Researcher: The binder covers a surface of helices, strand and loops on a poplar Bet v I/major latex protein domain-containing protein.

The target sequence is MAKEKHVETKIRDGSKDKFYHFFKCTVYLLTDICPNIVKSIKLIDGTTSWVASPGSHNVIEFKSRCVRGAIIEVKDTVTDVLDSSRTIIYKIDEYRKEDGGIGDITGVKLEVTDDDYARWIVSYNNTNPDEYLDLLKSVNEAVDNYINTHK

The starting design, a 91-residue minibinder, is MSPYVRQLEAAEAGMSPEERAQHRAALMQQYGIENMSEADYEEYLQFKREHFQKAGAIASEQGLEMSAEEYEELESELFRLFLASLQQENQ

Predicted complex (target, then binder):
């Protein structure tokens, strides 16, 4: 029934806390640091804080790599923020490809490990998660570069 | 720019050297830090201003005005993010 697939990136040694806090509180930077991947990010459905907490709602528009000019829209709700394990868990409320319709990607989890790996774990049923995982891995690489070339 | 951010920036720009030293000491006490140089403190203030301006601008594009409470919540996480950067530099 439900399946999982993941990607991970070895981030620069010593970067685990910066990487985690980027996703916890500064995701508004994504459109600046990876404009070729993230078209927009918005707080939705009454969410007014950029700091992730259970119940936070966001929508992210990704630029598809499979269909030029197409958008992948992901609406998510944070369900858990676990500082002690640098983990954020999201429910995917809607995964929509502009030309591919609504998919059944249902969840995603960020884990940033003690040995500096940034892992995204995607839960899905029938929709192939590979394009979403590829986008997330590219975001990992951009964020790792950004946090290690800026304060 | 948010009225809150404008007011905060004006207040920070108007601090005397003694007020800056006091604010730096208060941050160190609040977060349990033994040492923060004056240069690191000034870098933190600039880091915070840039993040506040960007966070507010992105919210404003969708018609959302961040409250003082939301900026204060972001400030505490930004300081933790800044500290993580200092620890990496001092390794």
């Amino acid at each position: 029934m439900a399946k999982e697939k993941h990607v991970e990136t070895k981030i620069r040694d010593g970067s685990k806390d910066k990487f985690y806090h980027f996703f916890k509180c500064t995701v508004y930077l994504l459109t600046d640091i990876c404009p070729n991947i993230v078209k927009s990010i918005k707080l939705i459905d009454g969410t007014t804080s950029w700091v992730a907490s259970p119940g936070s709602h966001n929508v992210i528009e990704f630029k598809s790599r499979c269909v030029r000019g197409a958008i992948i829209e992901v609406k998510d709700t944070v369900t858990d923020v676990l500082d002690s394990s640098r983990t954020i868990i999201y429910k995917i409320d809607e995964y929509r490809k502009e030309d591919g319709g609504i998919g059944d990607i249902t969840g995603v989890k960020l884990e940033v490990t003690d040995d500096d790996y940034a892992r995204w774990i995607v839960s899905y049923n029938n929709t192939n998660p590979d394009e979403y995982l590829d986008l997330l891995k590219s975001v990992n690489e951009a964020v790792d570069n950004y946090i290690n070339t800026h304060k | 720019m948010s009225p809150y951010v404008r007011q905060l920036e004006a207040a920070e720009a108007g601090m005397s050297p003694e007020e800056r030293a006091q604010h730096r000491a208060a941050l160190m006490q609040q977060y349990g830090i033994e040492n923060m140089s004056e240069a690191d403190y000034e870098e933190y203030l600039q880091f915070k201003r840039e993040h506040f301006q960007k966070a507010g601008a992105i919210a404003s594009e969708q018609g959302l005005e961040m409250s003082a409470e939301e900026y204060e919540e972001l400030e505490s996480e930004l300081f933790r993010l800044f500290l993580a950067s200092l620890q990496q530099e001092n390794q």

Modeller: Its third and fourth helices and the connecting loop face that surface. Every structure and binding effect here is computed, not measured. Each design adds swaps to the parent sequence, the best binder so far.

Researcher: The binder's loop residue Leu64 rests on target Leu43 and Thr48, while its Gly56 has no steady contact. Are G56A and L64V predicted to let it engage more strongly?

Modeller: No, less strongly. Val64 keeps only target Thr48, and Ala56 stays out of contact. Shorter reach may matter, but either swap could be responsible.

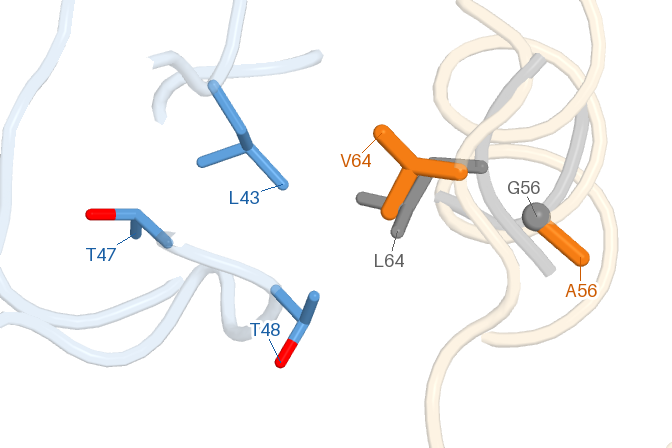
L64V, from the design with G56A, near target Leu43 and Thr48, with the old side chain gray, the new orange and target residues blue. In every panel, a dashed line is a polar contact in that particular model; the description keeps to bonds found in a majority of the models.

Researcher: Binder Glu43 pairs with target Lys151. On the fourth helix, Glu73 meets target Ser49 and Val51, Glu77 hydrogen-bonds to target His21 and pairs with Lys24, and Leu81 lies against target Lys18 and His21. Would E43K, E73P, E77K and L81Q bind weaker or stronger?

Modeller: Far weaker, most likely, with no reliable placement on the target. Lysines facing lysines could repel, and proline could disrupt the helix.

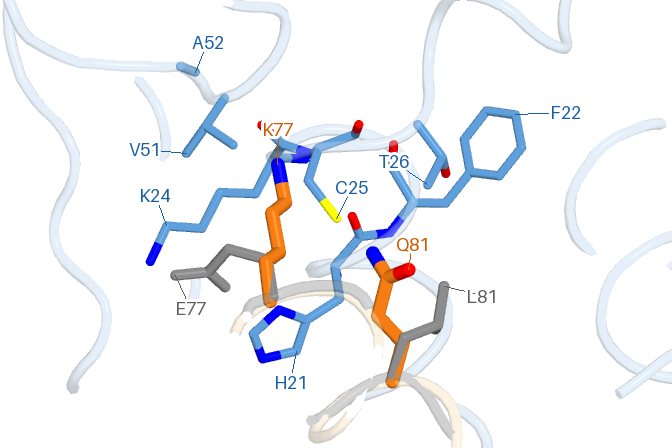
E77K and L81Q laid onto the earlier design's pose, near target His21, Lys24 and Cys25.

Researcher: Binder Phe47 leans on target Lys151, and binder Gln88 hydrogen-bonds to target Ser15, Lys18 and Asn148. After F47N and Q88P, how well does it bind?

Modeller: Less well, the model predicts. Asn47 only grazes target Lys151, Pro88 has no steady contact, and binder Glu89 loses its salt bridge. Proline cannot replace glutamine's hydrogen bonds, which may contribute.

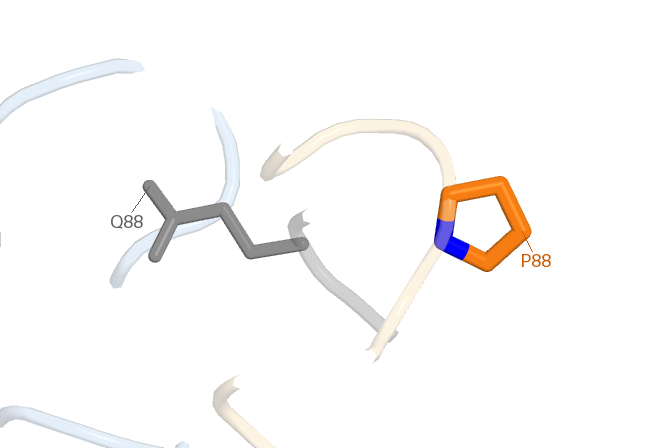
Q88P, with the old binder laid onto the new pose and no target residue close enough to draw.

Researcher: Binder Leu74 sits against target Cys25, Tyr28 and Val51, and binder Glu89 pairs with target Lys151. Briefly, L74M with E89S and binding?

Modeller: They are predicted to impair it. Met74 keeps target Tyr28 and Val51 but loses Cys25, and uncharged Ser89 cannot form the salt bridge. Either loss could matter.

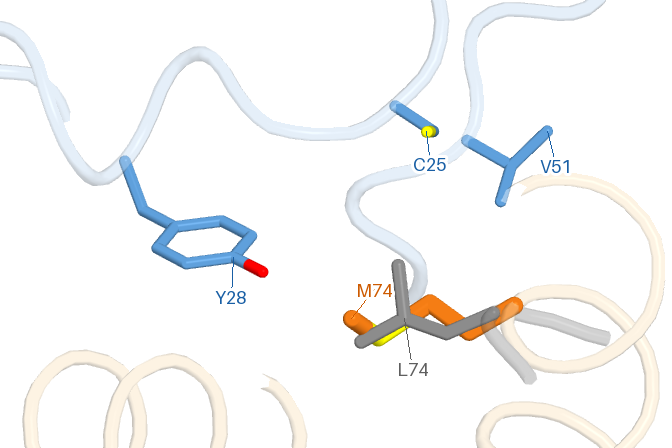
L74M beside target Cys25, Tyr28 and Val51.

Researcher: Alongside Leu74 on the binder's fourth helix, Glu70 meets target Thr48 and Ser49, Arg80 touches target His21, and Asn90 has no steady partner. What would you expect from E70D, L74F, R80K and N90R?

Modeller: Probably stronger binding, so this becomes the parent sequence. Asp70 and Lys80 keep the old contacts, Arg90 stays free, and Phe74 touches target Tyr28 and Val51. An aromatic ring may suit that hydrophobic patch, but binder His51, Ala55 and Met66 lose contacts, so the contact pattern leaves the gain unexplained.

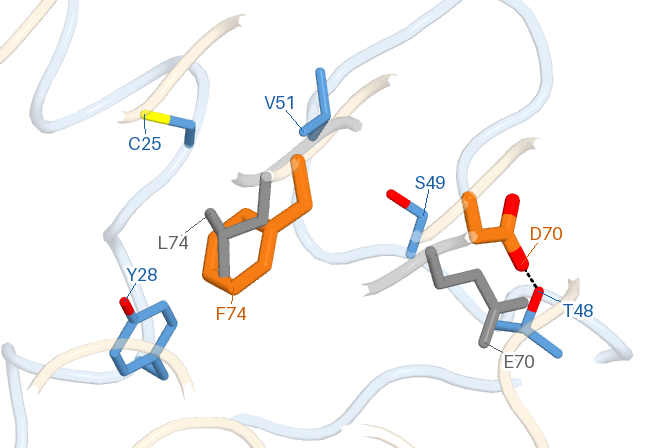
L74F and E70D near target Tyr28, Thr48, Ser49 and Val51.

Researcher: Binder Glu77 bonds to target His21 and Lys24, and binder Lys80 touches that histidine too. Will E77L and K80Y give stronger engagement?

Modeller: No, the prediction is far weaker, without a dependable bound arrangement. Leucine offers neither a charge nor side-chain hydrogen bonds, a plausible cause, though the bulky tyrosine could contribute.

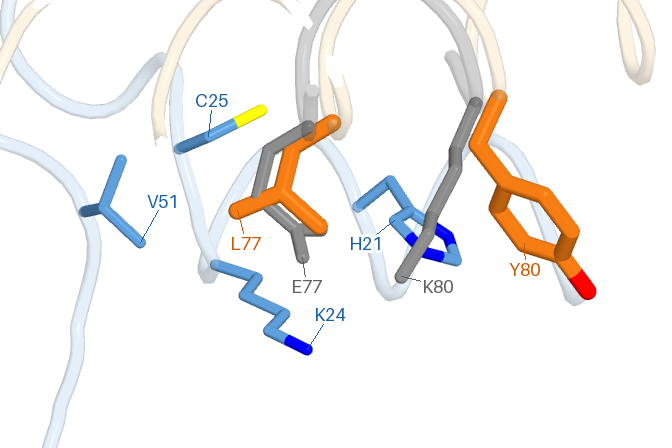
E77L and K80Y with target His21, Lys24, Cys25 and Val51.

Researcher: Binder Ala55 sits against target Tyr28, while Glu77, Leu81 and Glu89 reach the target's Lys24, Lys18 and Lys151, respectively. Would A55F, E77D, L81Y and E89N bind weaker or stronger?

Modeller: Much weaker, most likely. Phe55 touches target Trp50 instead of Tyr28. Asp77 keeps the salt bridge but loses target His21 and Val51, Tyr81 adds target Thr26, and Asn89 loses its partner. The larger rings may keep the helices from seating well.

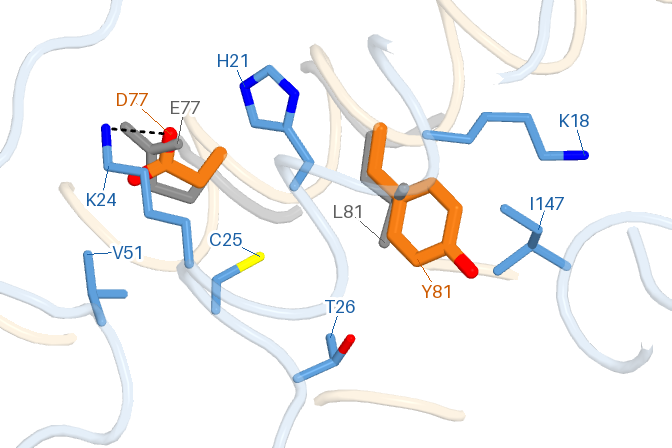
E77D and L81Y near target Lys18, His21, Lys24 and Thr26.

Researcher: Binder His51 touches target Thr26 and hydrogen-bonds to Tyr28, which binder Phe74 also contacts. After H51F and F74M, how well does it bind?

Modeller: Probably far less well, and the model cannot place it confidently. Phenylalanine lacks histidine's hydrogen-bonding nitrogens and methionine removes a ring, so both may loosen the hold around target Tyr28.

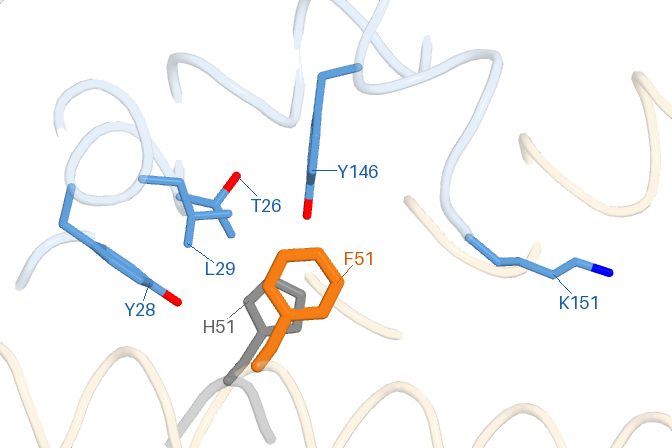
H51F near target Thr26, Tyr28 and Leu29.

Researcher: Binder Ile58 lies against target Tyr28 and Trp50, and binder Leu78 skims target Cys25, Thr26 and Tyr28. Leu81 and Glu89 still meet target Lys18 and Lys151. Briefly, I58L, L78M, L81K and E89R?

Modeller: They are predicted to impair binding severely, leaving no trustworthy pose. New positive charges facing those target lysines are the likeliest explanation.

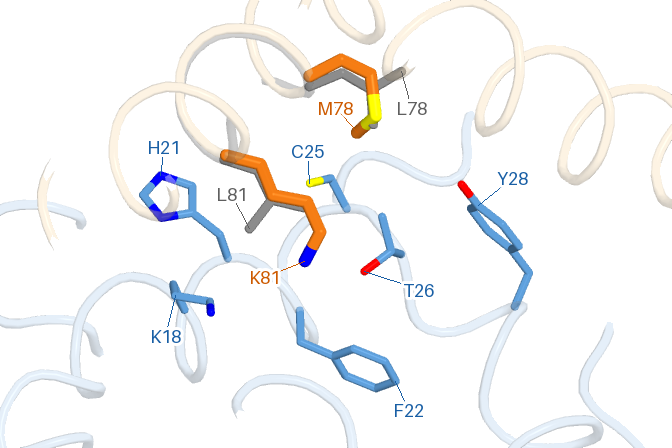
L81K and L78M near target Lys18, His21, Cys25 and Tyr28.

Researcher: Leu45, on the binder's third helix, has no steady contact, and its Leu64 now touches only target Leu43. What do you expect L45I and L64V to do?

Modeller: Probably strengthen binding, and both enter the parent sequence. Ile45 stays out of contact, while Val64 touches target Leu43 and Thr48. Binder Ala55 and Met66 regain target Trp50, and Phe74 gains Cys25, suggesting better seating overall. L64V also appears in the weaker design with G56A, so its effect may depend on the accompanying sequence.

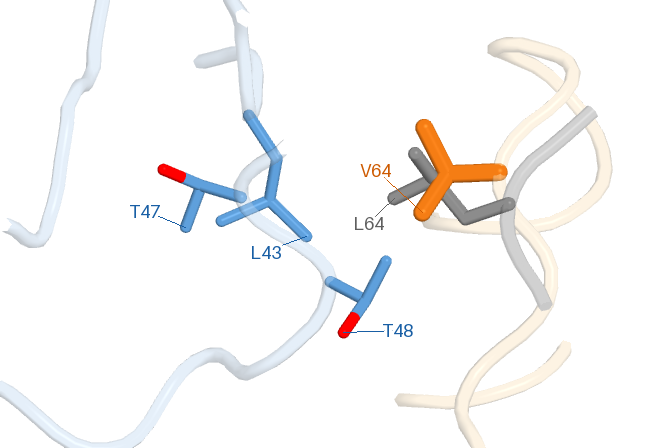
L64V beside target Leu43, Thr47 and Thr48.

Researcher: Binder Gln62 touches target Lys42 and hydrogen-bonds to the backbone of Ile41 and Leu43, while binder Glu89 pairs with target Lys151. Will Q62T and E89D engage more strongly?

Modeller: No, less strongly in the prediction. Asp89 keeps the salt bridge, but Thr62 retains only the contact with target Lys42. Threonine is probably too short to reach the strand's backbone.

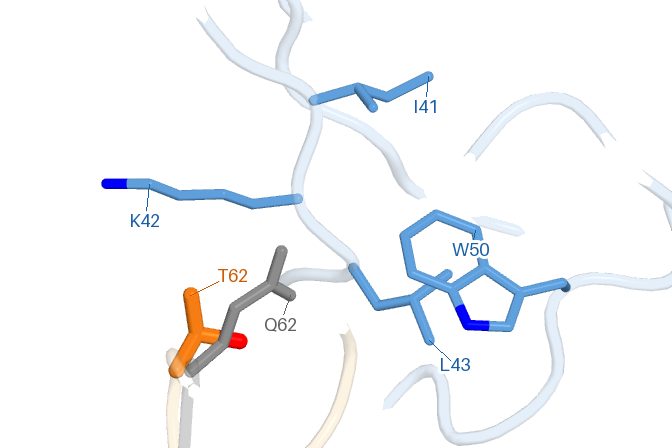
Q62T near target Ile41, Lys42 and Leu43.

Researcher: Binder Glu50 has no steady partner, and Ile58 spans target Tyr28 and Trp50. Would E50R with I58L bind weaker or stronger?

Modeller: Probably neither, so the parent sequence stays. Arg50 brushes target Lys151, and Leu58 keeps target Tyr28 but loses Trp50. Another hydrophobic side chain of that size seems tolerable here.

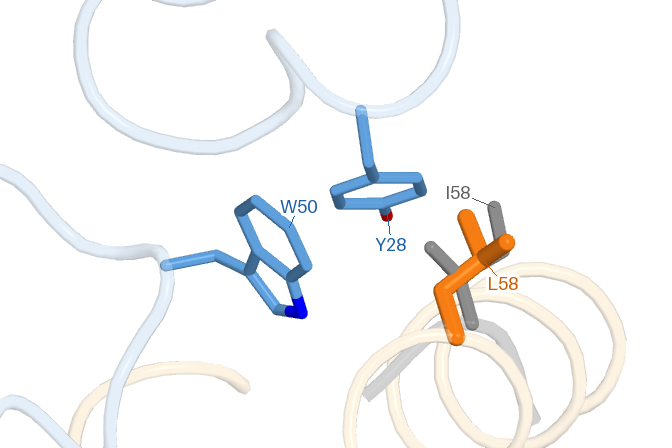
I58L with target Tyr28 and Trp50.

Researcher: Binder Lys54 lies along target Tyr28 and Leu29 and pairs with Asp32, while binder Met66 rests on target Trp50. After K54R and M66H, how well does it bind?

Modeller: Probably less well. Arg54 keeps the salt bridge but loses target Leu29. His66 trades target Trp50 for a hydrogen bond to the backbone of Thr48, which may not repay the lost hydrophobic contact.

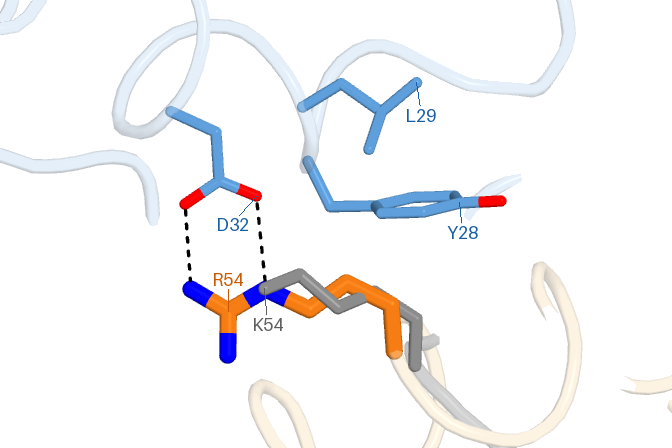
K54R near target Tyr28, Leu29 and Asp32.

Researcher: Binder Glu77 meets target His21, Lys24, Cys25 and Val51, and Leu81 meets target Lys18 and His21. Briefly, E77D with L81M?

Modeller: Essentially no predicted effect, and neither is kept. Asp77 preserves the salt bridge but not the hydrogen bond to target His21, and Met81 touches target His21 and Phe22. An acid and a flexible hydrophobic chain seem sufficient, so aspartate alone is unlikely to explain the drop in the design with A55F.

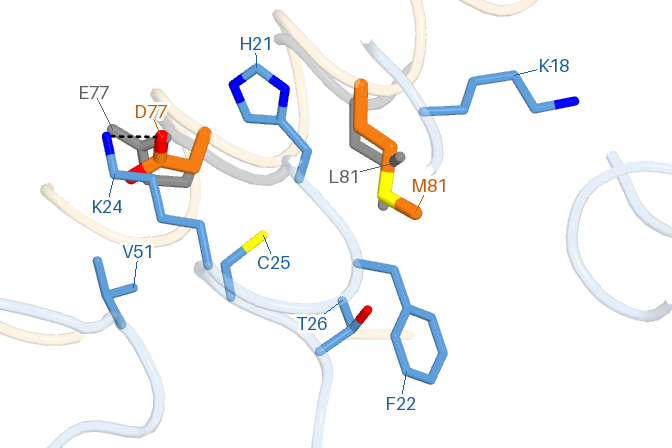
E77D and L81M near target His21, Phe22 and Lys24.

Researcher: Binder Ala55 and Ile58 both meet target Tyr28 and Trp50, while Glu77 and Leu81 flank target His21. What would you expect from A55R, I58M, E77K and L81Q?

Modeller: Greatly weakened binding, with no credible modelled pose. Lys77 may again repel target Lys24, and arginine may crowd the space that alanine fits.

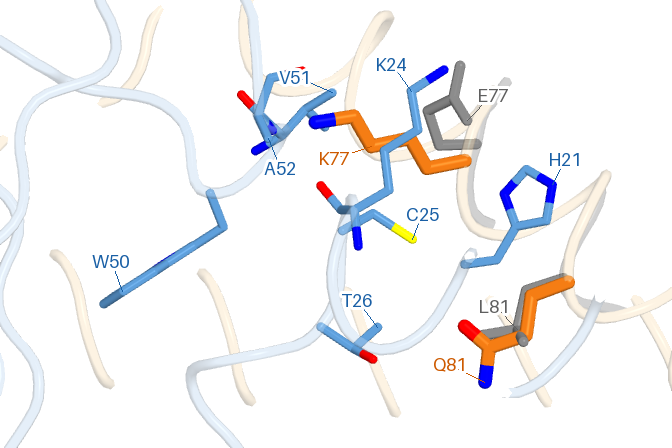
E77K and L81Q laid onto the earlier design's pose, near target His21, Lys24 and Thr26.

Researcher: Binder Glu43 pairs with target Lys151, Ala55 and Phe74 adjoin target Tyr28, and Ala84 touches target Asp17 and Lys18. Will E43D, A55W, F74M and A84W engage more strongly?

Modeller: No, far less strongly by prediction. Asp43 loses its partner. Trp55 touches target Ser49 and Trp50 but gives up Tyr28 and the backbone hydrogen bond to Trp50. Met74 keeps the old contacts, and Trp84 adds target His21. The tryptophans may wedge the surfaces apart, since binder Val64, Met66 and Lys80 also lose contacts.

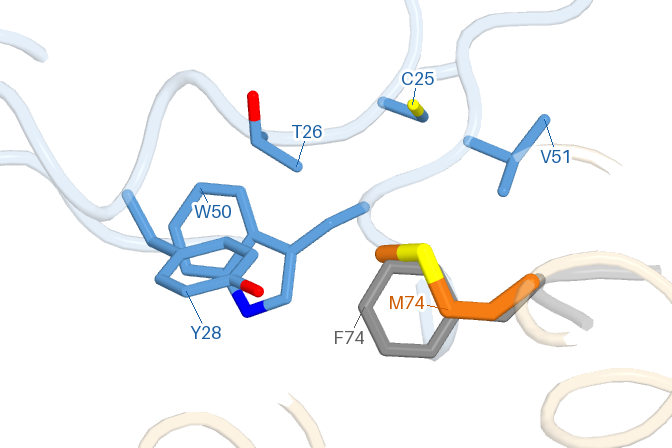
F74M near target Cys25, Tyr28 and Val51.

Researcher: Which design comes out best overall?

Modeller: The one carrying L45I, L64V, E70D, L74F, R80K and N90R. It has a confidently modelled interface and is predicted to bind far better than the start.

Its sequence is MSPYVRQLEAAEAGMSPEERAQHRAALMQQYGIENMSEADYEEYIQFKREHFQKAGAIASEQGVEMSAEDYEEFESELFKLFLASLQQERQ

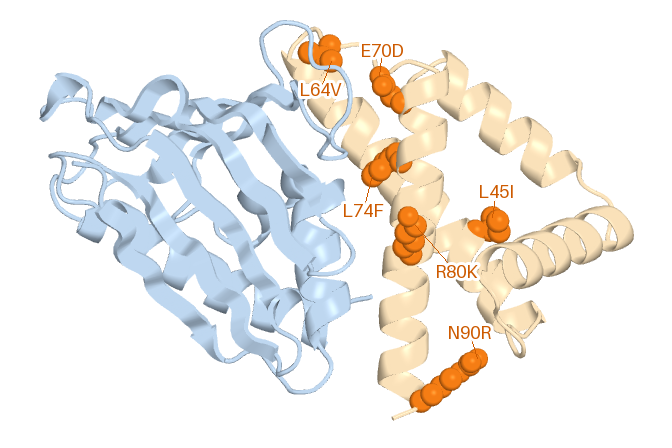
The final complex, with the target pale blue, the binder pale orange and side chains that differ from the start as orange spheres.

Researcher: What does this target want from a binder?

Modeller: The swaps come in groups, so individual preferences are inferences. The predictions favor hydrophobic side chains at binder positions 58, 66 and 74 around target Tyr28, Trp50 and Val51, with phenylalanine at 74 and a small alanine at 55. They also favor leucine or methionine at 81, an acid at 77 facing target Lys24, acids at 43 and 89 facing target Lys151, and lysine at 54 facing target Asp32. Binder His51, Gln62 and Gln88 supply hydrogen bonds worth keeping.

They disfavor positive charges at 43, 77, 81 and 89, bulk at 55, proline in the fourth helix, and shortening the side chain that reaches the target's strand from 62.